# Substitutions in an antibody Fv against bacterial argininosuccinate lyase

The surface this Fv covers on bacterial argininosuccinate lyase is a patch of strands and adjoining loops, where acidic side chains sit among aliphatic and aromatic ones. All structures and binding effects here come from a computer model, not from measurement.

Target sequence: MKTLISAALVLGALAVHSPAQAEDLEFLLYNDSSSDLVEFNISPASSGDWENDLLEGGYLAPGYEIGVDIADGLTTCIYDIRGIFADGSEAEDFGLNLCDLGEYTFTD

Starting Fv: VH: EVKLEESGGGLVQPGGSMKLSCVASRFTFSEYAMNWVRQSPEKGLEWVAQIHIEKYSYATHYAESVKGRFTISRDDSKSSVYLQMNNLRAEDTGIYYCTGQNFDNWGQGTLVTVSA VL: DIVMTQAAPSVPVTPGESVSISCRSSKSLGPFTIIIYVYWFLQRPGQSPQLLIYRVSNRASGVPDRFSGSGSGTAFTLRISRVEAEDVGVYYCMQIDGVTATFGAGTKLELK

Predicted structure:
């Protein structure tokens, strides 16, 4: 079973934002496990269903990262994620505050 | 300064085989995935293969155009990465570079010519 | 699969001018997407590719500050201010999708 580890917040831009407007959320997804990540899903924590696979049939190899953009128009910070790996394992993490995280890492 | 040196290229007939080598120095080779990238006038730069480190079980990945014909391997004790090329085709002609996982260091390249 | 398109095969330039080189990536629509992190390389005549810009806008070590990268979404630009004769060569954009690297076809910078 893959271990899920939340990475330290990456403090970023100083842009001024309108207080009432939803923003896209961005973070880096790292695969520090021993197996290819073959499916990655996100959903708002209030949703009962996973969104489509972000990798779109591709994969994220061990030792690599991708940037993830959440542009669903919601103001929530709280999301669930799921990773499915080529070795058949799954990892899920519920209730993540993606407004605070700059990156997320899958480990063995 | 990181240094990568490719060798083993030359002239080969279609259907033939050839093995390329790349020797690395001045960095911790065993901590980085290694890539082969080739270049031709017709297709420009084209990624060919990658081999990861021991931590990731030396996992290998190949471009679809070479899968089943090419085999990437490494020997960490010699700081070397290799590309065994079988059943070569004219479209495999090009300059072959090795480069690390960050693509920030490249060798000088070795020319492979597949011609009758 | 992600396709990297450099629409201009060549760009003529006079030394001292500024120039921009464009790269466009294919991208699926949706509220949850992969951010395209573009890399830029220069290949001078007879030389190996040299990394100039990584992750859209970060200059690689030793690269002069007259090179800058920008872009977001699917459209990316390399800008070269005050072009020098040594900047002649072919410029490639690239991105990594998992382990697979995909290069643009290249844009040749030529002196007029």
């Amino acid at each position: 079973m893959k271990t899920l580890i939340s990475a330290a917040l990456v403090l970023g831009a100083l842009a001024v934002h309108s207080p009432a407007q939803a923003e896209d959320l961005e973070f880096l997804l790292y695969n520090d496990s021993s197996s290819d990540l073959v499916e990655f899903n996100i959903s708002p924590a209030s949703s009962g269903d996973w969104e489509n696979d972000l990798l779109e049939g591709g994969y994220l190899a061990p030792g690599y990262e991708i940037g993830v953009d959440i542009a669903d128009g919601l103001t929530t910070c709280i999301y669930d994620i799921r990773g499915i790996f080529a070795d058949g394992s799954e990892a899920e993490d519920f209730g993540l505050n993606l407004c605070d995280l700059g990156e997320y890492t899958f480990t063995d | 300064e990181v240094k990568l040196e490719e060798s083993g290229g030359g002239l080969v007939q279609p259907g033939g085989s050839m093995k390329l080598s790349c020797v690395a120095s001045r960095f911790t080779f065993s901590e980085y995935a290694m890539n082969w990238v080739r270049q031709s006038p017709e297709k420009g730069l084209e990624w060919v293969a990658q081999i990861h480190i021991e931590k990731y079980s030396y996992a290998t990945h190949y471009a679809e155009s070479v899968k089943g014909r090419f085999t990437i391997s490494r020997d960490d004790s010699k700081s070397s990465v290799y590309l065994q090329m079988n059943n070569l085709r004219a479209e495999d002609t090009g300059i072959y570079y090795c480069t690390g996982q960050n693509f920030d260091n490249w060798g000088q390249g070795t020319l492979v010519t597949v011609s009758a | 699969d992600i396709v990297m398109t450099q629409a201009a095969p060549s760009v003529p330039v006079t030394p001292g001018e500024s120039v921009s080189i464009s790269c466009r990536s294919s991208k699926s629509l949706g509220p949850f997407t992969i951010i395209i992190y573009v890399y830029w390389f220069l290949q001078r005549p007879g030389q190996s590719p040299q990394l100039l810009i990584y992750r859209v806008s970060n200059r690689a070590s030793g690269v002069p500050d007259r090179f800058s990268g920008s872009g977001s979404g699917t459209a990316f630009t390399l800008r070269i201010s005050r072009v020098e004769a040594e900047d002649v060569g072919v410029y490639y954009c690239m991105q990594i999708d998992g382990v697979t690297a995909t290069f643009g076809a290249g844009t040749k910078l030529e002196l007029k």

Binder residues are marked HC (heavy chain) or LC (light chain), and unmarked residues belong to the target. Numbering is sequential along each chain rather than by an antibody scheme.

At the start, CDR-L1 lies along the target, making backbone hydrogen bonds to G67, D69 and A71. CDR-H2 covers P62 through Y64 and reaches D32, while CDR-L2 meets E65 and CDR-L3 rests on Y59. Each round modifies the parent, meaning the best design so far.

## Round 1

Carrying Y to L at HC position 56, P to D at LC 31 and G to A at LC 98, the Fv is predicted to bind far more weakly than the parent.

HC Y56 hydrogen-bonds to D32, which leucine cannot do, and LC D31 would put an acid near D72. Either could hurt, but the variant has no reliable modelled pose to check.

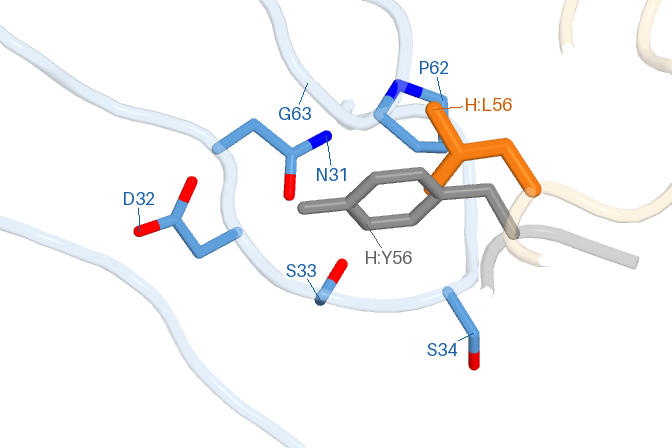
Y to L at HC 56 near D32, P62 and G63, with the old side chain gray, the new one orange and target residues blue. The close-ups each come from a single predicted structure, whose polar contacts are dashed; the text follows the consensus of the predictions, so the two can differ.

## Round 2

As long as P to T at LC position 31, T to I at LC 33 and Y to A at LC 37 are included, the Fv is expected to badly underperform the parent.

LC Y37 rests against L28 and G67, and alanine would probably leave a gap there. The other substitutions alter residues whose backbones pair with A71 and D69. The new contacts are too uncertain to assign blame.

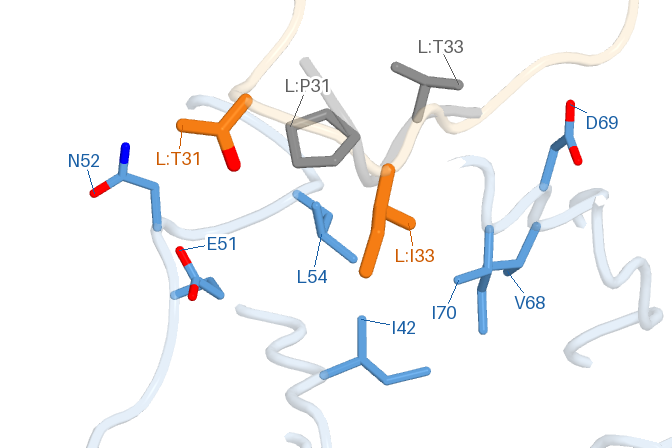
T to I at LC 33 and P to T at LC 31, with L54, V68, D69 and I70.

## Round 3

Should Y to T at HC position 56, T to L at LC 33 and R to K at LC 55 be made, predicted recognition deteriorates sharply.

Threonine lacks the ring covering P62 and G63, and lysine, though still positive, may not reproduce arginine's salt bridge to E65. Without a dependable pose, both explanations are guesses.

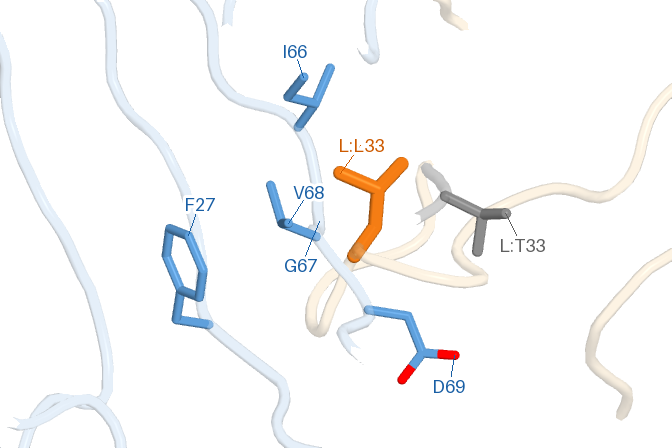
T to L at LC 33, laid onto the parent's pose beside G67, V68 and D69.

## Round 4

Carrying E to D at HC position 31, F to Y at LC 32 and G to L at LC 98, the Fv is predicted to be a stronger binder and becomes the parent.

LC Y32 keeps the ring's contacts with I42, E51, L54, I70 and D72, loses Y79, and adds a hydrogen bond to D72. LC L98 lies against G58, Y59 and L60, whereas glycine only grazed the target. Either could explain the gain. HC 31 has no lasting contact before or after.

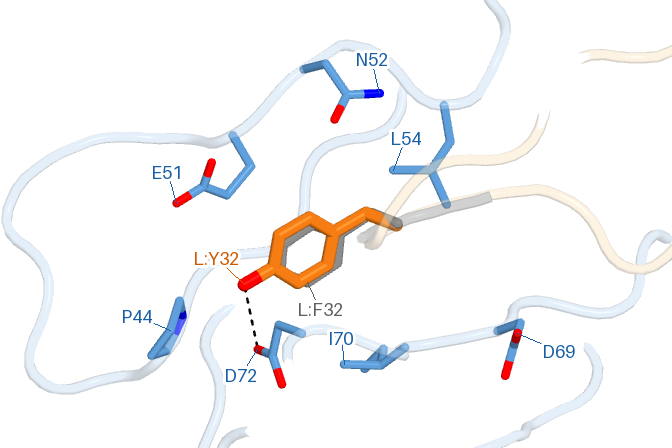
F to Y at LC 32 among E51, L54, I70 and D72.

## Round 5

With P to A at LC position 31, Y to F at LC 32 and I to N at LC 34 included, expected binding falls far below the parent's.

Phenylalanine gives up the hydroxyl that can bond to D72, and polar asparagine seems a poor replacement for isoleucine against L55 and I66. The variant's placement is unresolved, so this is inference.

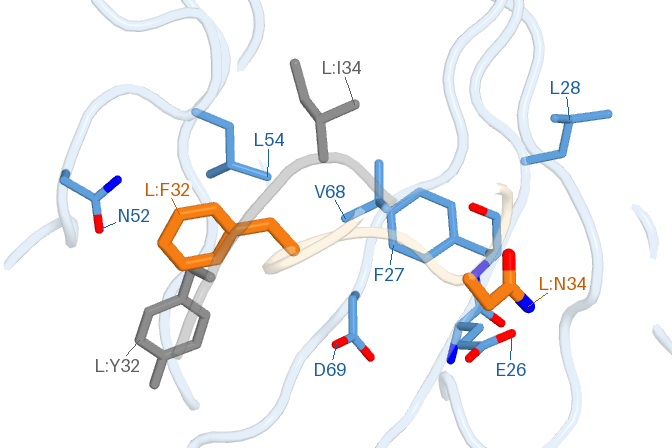
Y to F at LC 32 and I to N at LC 34, overlaid on the parent's pose with L28, L54, V68 and D69.

## Round 6

Should Y to D at HC position 56, P to L at LC 31 and L to Y at LC 98 be made, modelled recognition drops steeply.

No trustworthy pose emerges. Aspartate at HC 56 would face D32, inviting repulsion, and tyrosine may be too bulky where leucine meets G58 through L60.

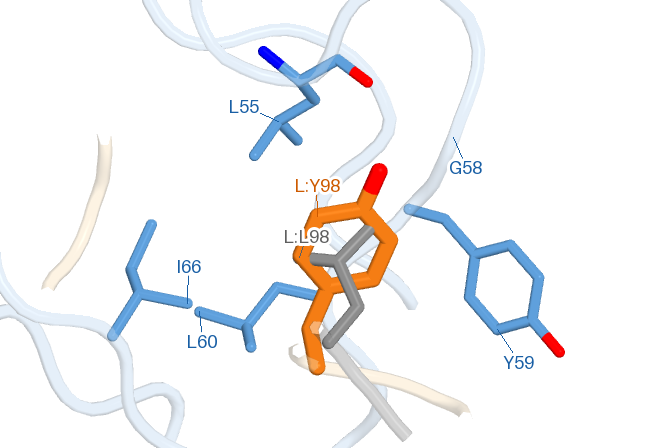
L to Y at LC 98, placed on the parent's pose near G58, Y59 and L60.

## Round 7

Carrying Y to E at LC position 32, Y to N at LC 37 and V to L at LC 99, the Fv is computed to be much weaker.

Glutamate would bring negative charge between E51 and D72 while removing a ring from I42 and I70. The contacts of LC 37 with G67 and LC 99 with Y64 may also suffer, though the new geometry is uncertain.

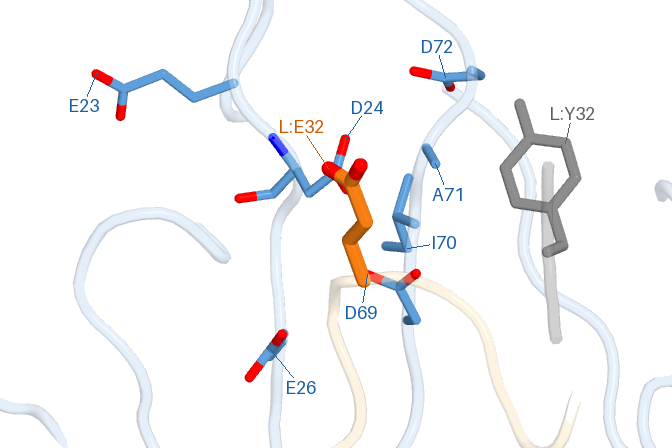
Y to E at LC 32, superimposed on the parent's pose with D69, I70 and D72.

## Round 8

As long as A to L at HC position 33, K to Y at LC 27 and Y to W at LC 37 are included, the Fv is expected to outbind the parent, and all three carry forward.

Where tyrosine covered only G67, LC W37 spans L28, E65, I66 and G67. Glycine leaves a strand's backbone exposed, which plausibly suits a broad, flat indole. HC L33 newly reaches Y64, and HC H61 gains a hydrogen bond to that residue. LC 27 stays peripheral.

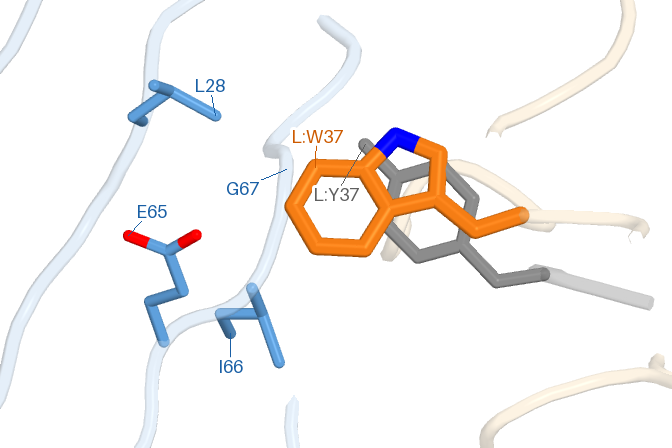
Y to W at LC 37 with L28, E65, I66 and G67.

## Round 9

Should Y to L at HC position 56, N to D at HC 102 and Y to D at LC 32 be made, predicted recognition deteriorates severely.

HC Y56 now bonds to Y30 and D32, and LC Y32 to D72, while HC N102 has no regular partner. Losing both rings and adding acids against an acidic surface is a likely cause, but the complex cannot be modelled with confidence.

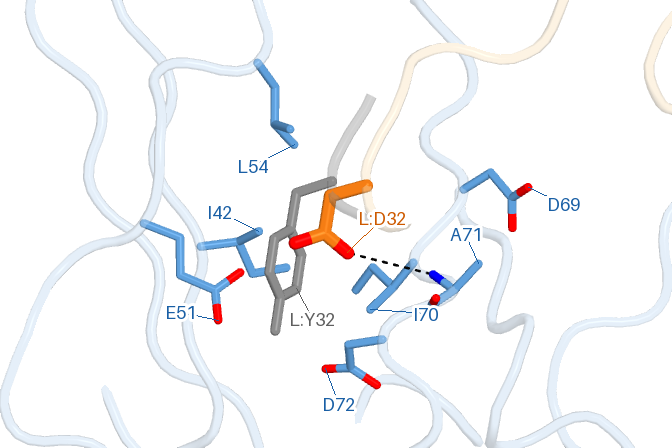
Y to D at LC 32 near I42, E51, I70 and D72.

## Round 10

Carrying H to N at HC position 52, T to S at LC 33 and D to Y at LC 97, the Fv is predicted to bind more strongly and takes over as parent.

The contacts do not readily explain this. HC N52 loses histidine's hydrogen bond to the G63 backbone, LC S33 keeps the backbone bond to D69, and LC Y97 only brushes L55 and E56. Contact with L54 passes from LC Y32 to LC I34. Removing an acid near E56 might help.

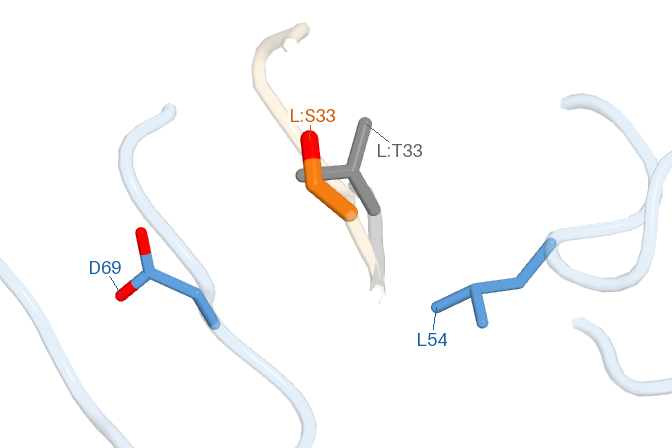
T to S at LC 33 with L54 and D69.

## Round 11

With L to A at HC position 33, W to Y at LC 37 and V to T at LC 56 included, the Fv is expected to trail the parent by a wide margin.

Alanine hardly reaches Y64, and LC Y37 holds none of tryptophan's strand contacts. LC 56 is off the interface either way, so lost packing is the likelier cause.

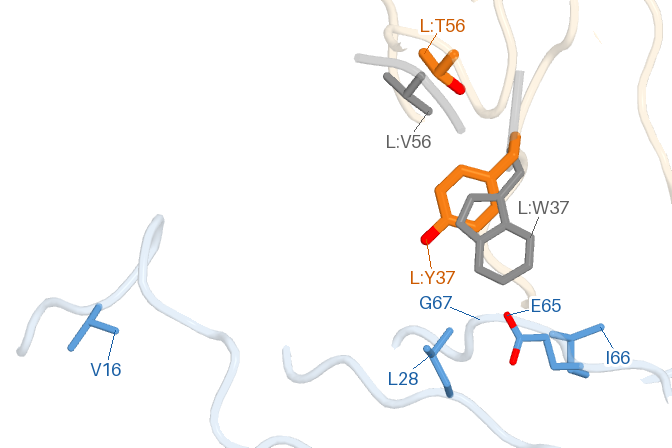
W to Y at LC 37 and V to T at LC 56, with L28, E65, I66 and G67.

## Round 12

Should Y to W at LC position 32, S to G at LC 57 and L to A at LC 98 be made, computed recognition declines.

LC W32 still bonds to D72 and adds P44 and L54, but LC A98 loses G58, and LC 57 remains out of contact. Elsewhere, new hydrogen bonds appear while HC Y56 loses Y30 and LC I34 loses I66. The larger ring or the smaller LC 98 side chain may shift the overall fit.

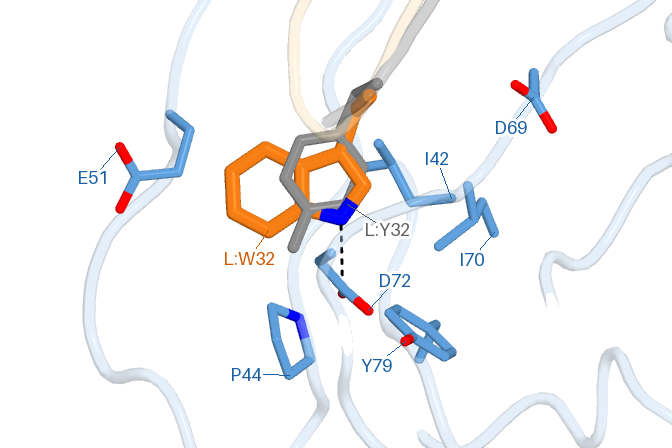
Y to W at LC 32 among I42, P44, E51, I70 and D72.

## Round 13

Carrying L to A at HC position 33, Y to F at LC 32 and S to T at LC 33, the Fv is modelled as a weaker binder.

LC F32 keeps the packing but drops the D72 hydrogen bond, and HC A33 loses Y64. LC T33 preserves the backbone bond to D69. The losses apparently outweigh a new bond from LC Y97 to the L55 backbone.

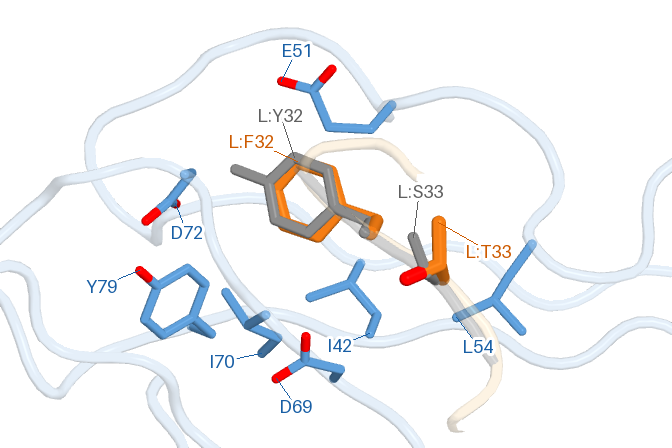
Y to F at LC 32 and S to T at LC 33, with I42, D69, I70 and D72.

## Round 14

As long as G to L at LC position 30, P to M at LC 31 and R to M at LC 55 are included, the Fv is predicted to underperform the parent.

LC M31 retains the backbone bond to A71, and LC 30 stays marginal. Neutral LC M55 forfeits the salt bridge to E65, which LC W37 also stops touching. That lost charge pair is the main suspect, though it is not tested alone.

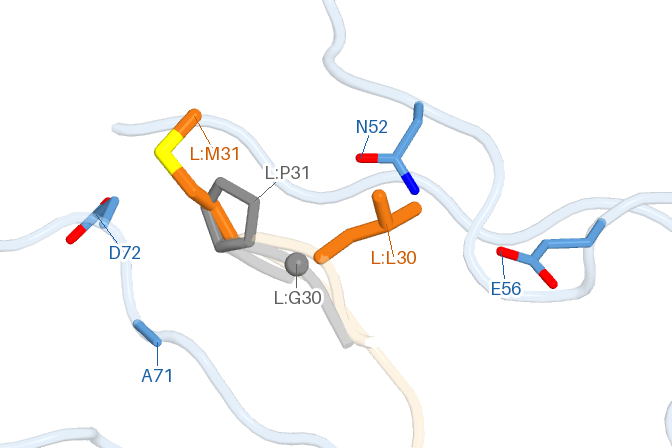
P to M at LC 31 and G to L at LC 30, with N52, E56, A71 and D72.

## Round 15

Should N to L at HC position 52, Y to V at HC 56 and S to F at LC 33 be made, predicted recognition worsens greatly.

HC L52 gains packing against Y64, as does LC F33 against D69. However, HC V56 keeps only P62, losing G63 and the hydrogen bonds to Y30 and D32. Extra hydrophobic contact seemingly fails to compensate.

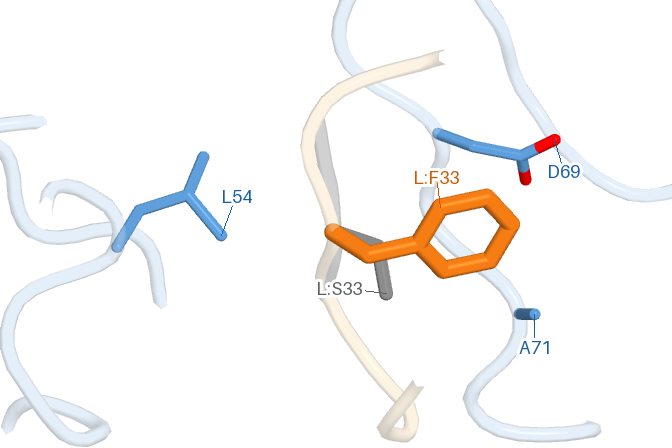
S to F at LC 33 beside L54, D69 and A71.

## Round 16

Carrying L to A at HC position 33, Y to K at LC 27 and W to Y at LC 37, the Fv is expected to bind far more weakly.

This reverses round 8. LC K27 forms a salt bridge with E56, yet HC A33 merely grazes Y64, and LC Y37 only skims L28 and G67. Together with round 11, this suggests that the larger residues at HC 33 and LC 37 matter more than the identity of LC 27.

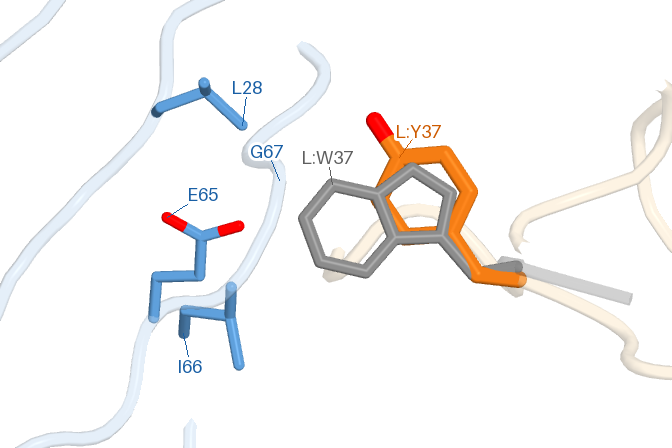
W to Y at LC 37 with L28, E65, I66 and G67.

## Round 17

With Y to F at HC position 56, P to A at LC 31 and S to Y at LC 33 included, predicted binding falls below the parent's.

HC F56 still covers P62 and G63 but cannot hydrogen-bond to Y30 or D32. Both LC positions keep their backbone bonds, and LC Y33 even adds packing and a hydrogen bond to D69. The missing HC 56 hydroxyl is a plausible cause, although losing proline could also loosen CDR-L1.

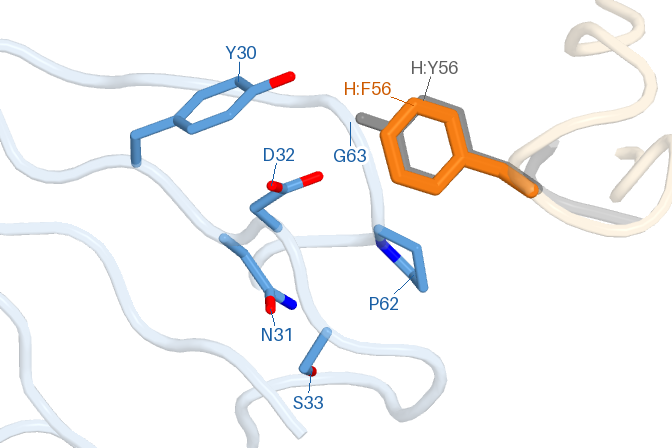
Y to F at HC 56 near Y30, D32, P62 and G63.

## What this target wants

The best design is the one from round 10, which combines the substitutions of rounds 4, 8 and 10. It is predicted to bind far better than the start, with a confidently modelled interface.

Final Fv: VH: EVKLEESGGGLVQPGGSMKLSCVASRFTFSDYLMNWVRQSPEKGLEWVAQINIEKYSYATHYAESVKGRFTISRDDSKSSVYLQMNNLRAEDTGIYYCTGQNFDNWGQGTLVTVSA VL: DIVMTQAAPSVPVTPGESVSISCRSSYSLGPYSIIIWVYWFLQRPGQSPQLLIYRVSNRASGVPDRFSGSGSGTAFTLRISRVEAEDVGVYYCMQIYLVTATFGAGTKLELK

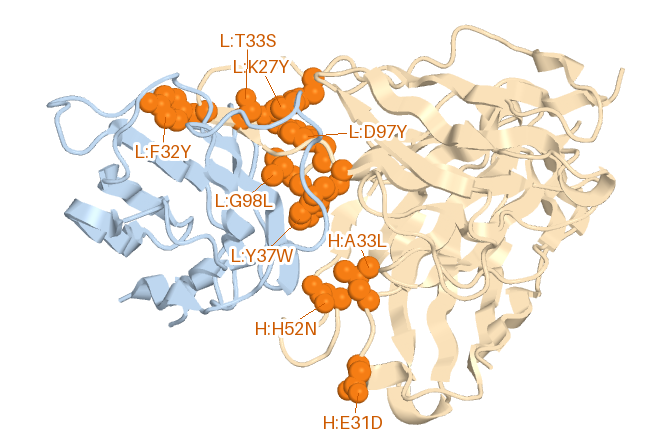
The final complex, with the target pale blue, the binder pale orange and side chains that differ from the start as orange spheres.

Substitutions always come in groups here, so preferences at single positions are inferences. The predictions favor a CDR-L1 whose backbone pairs with A71, D69 and G67 through LC P31, a small LC S33 and LC I35, with hydrophobic LC I34 against L54 and I66. They favor tyrosine at LC 32 and HC 56, where a ring can pack while its hydroxyl reaches an aspartate, and tryptophan at LC 37 across G67.

Around Y59 and Y64, they favor aliphatic packing from HC L33, LC L98 and LC V99, alongside hydrogen bonds from HC Q50 and HC H61. Positive HC K55 and LC R55 complement D32 and E65.

The predictions disfavor designs that put acids at LC 31, LC 32 or HC 56, strip those tyrosines of their hydroxyls, shrink the packing residues or replace LC R55. Added bulk at LC 31, 32 or 33 can create contacts, but beyond the tyrosine at LC 32 it never accompanies better predicted binding.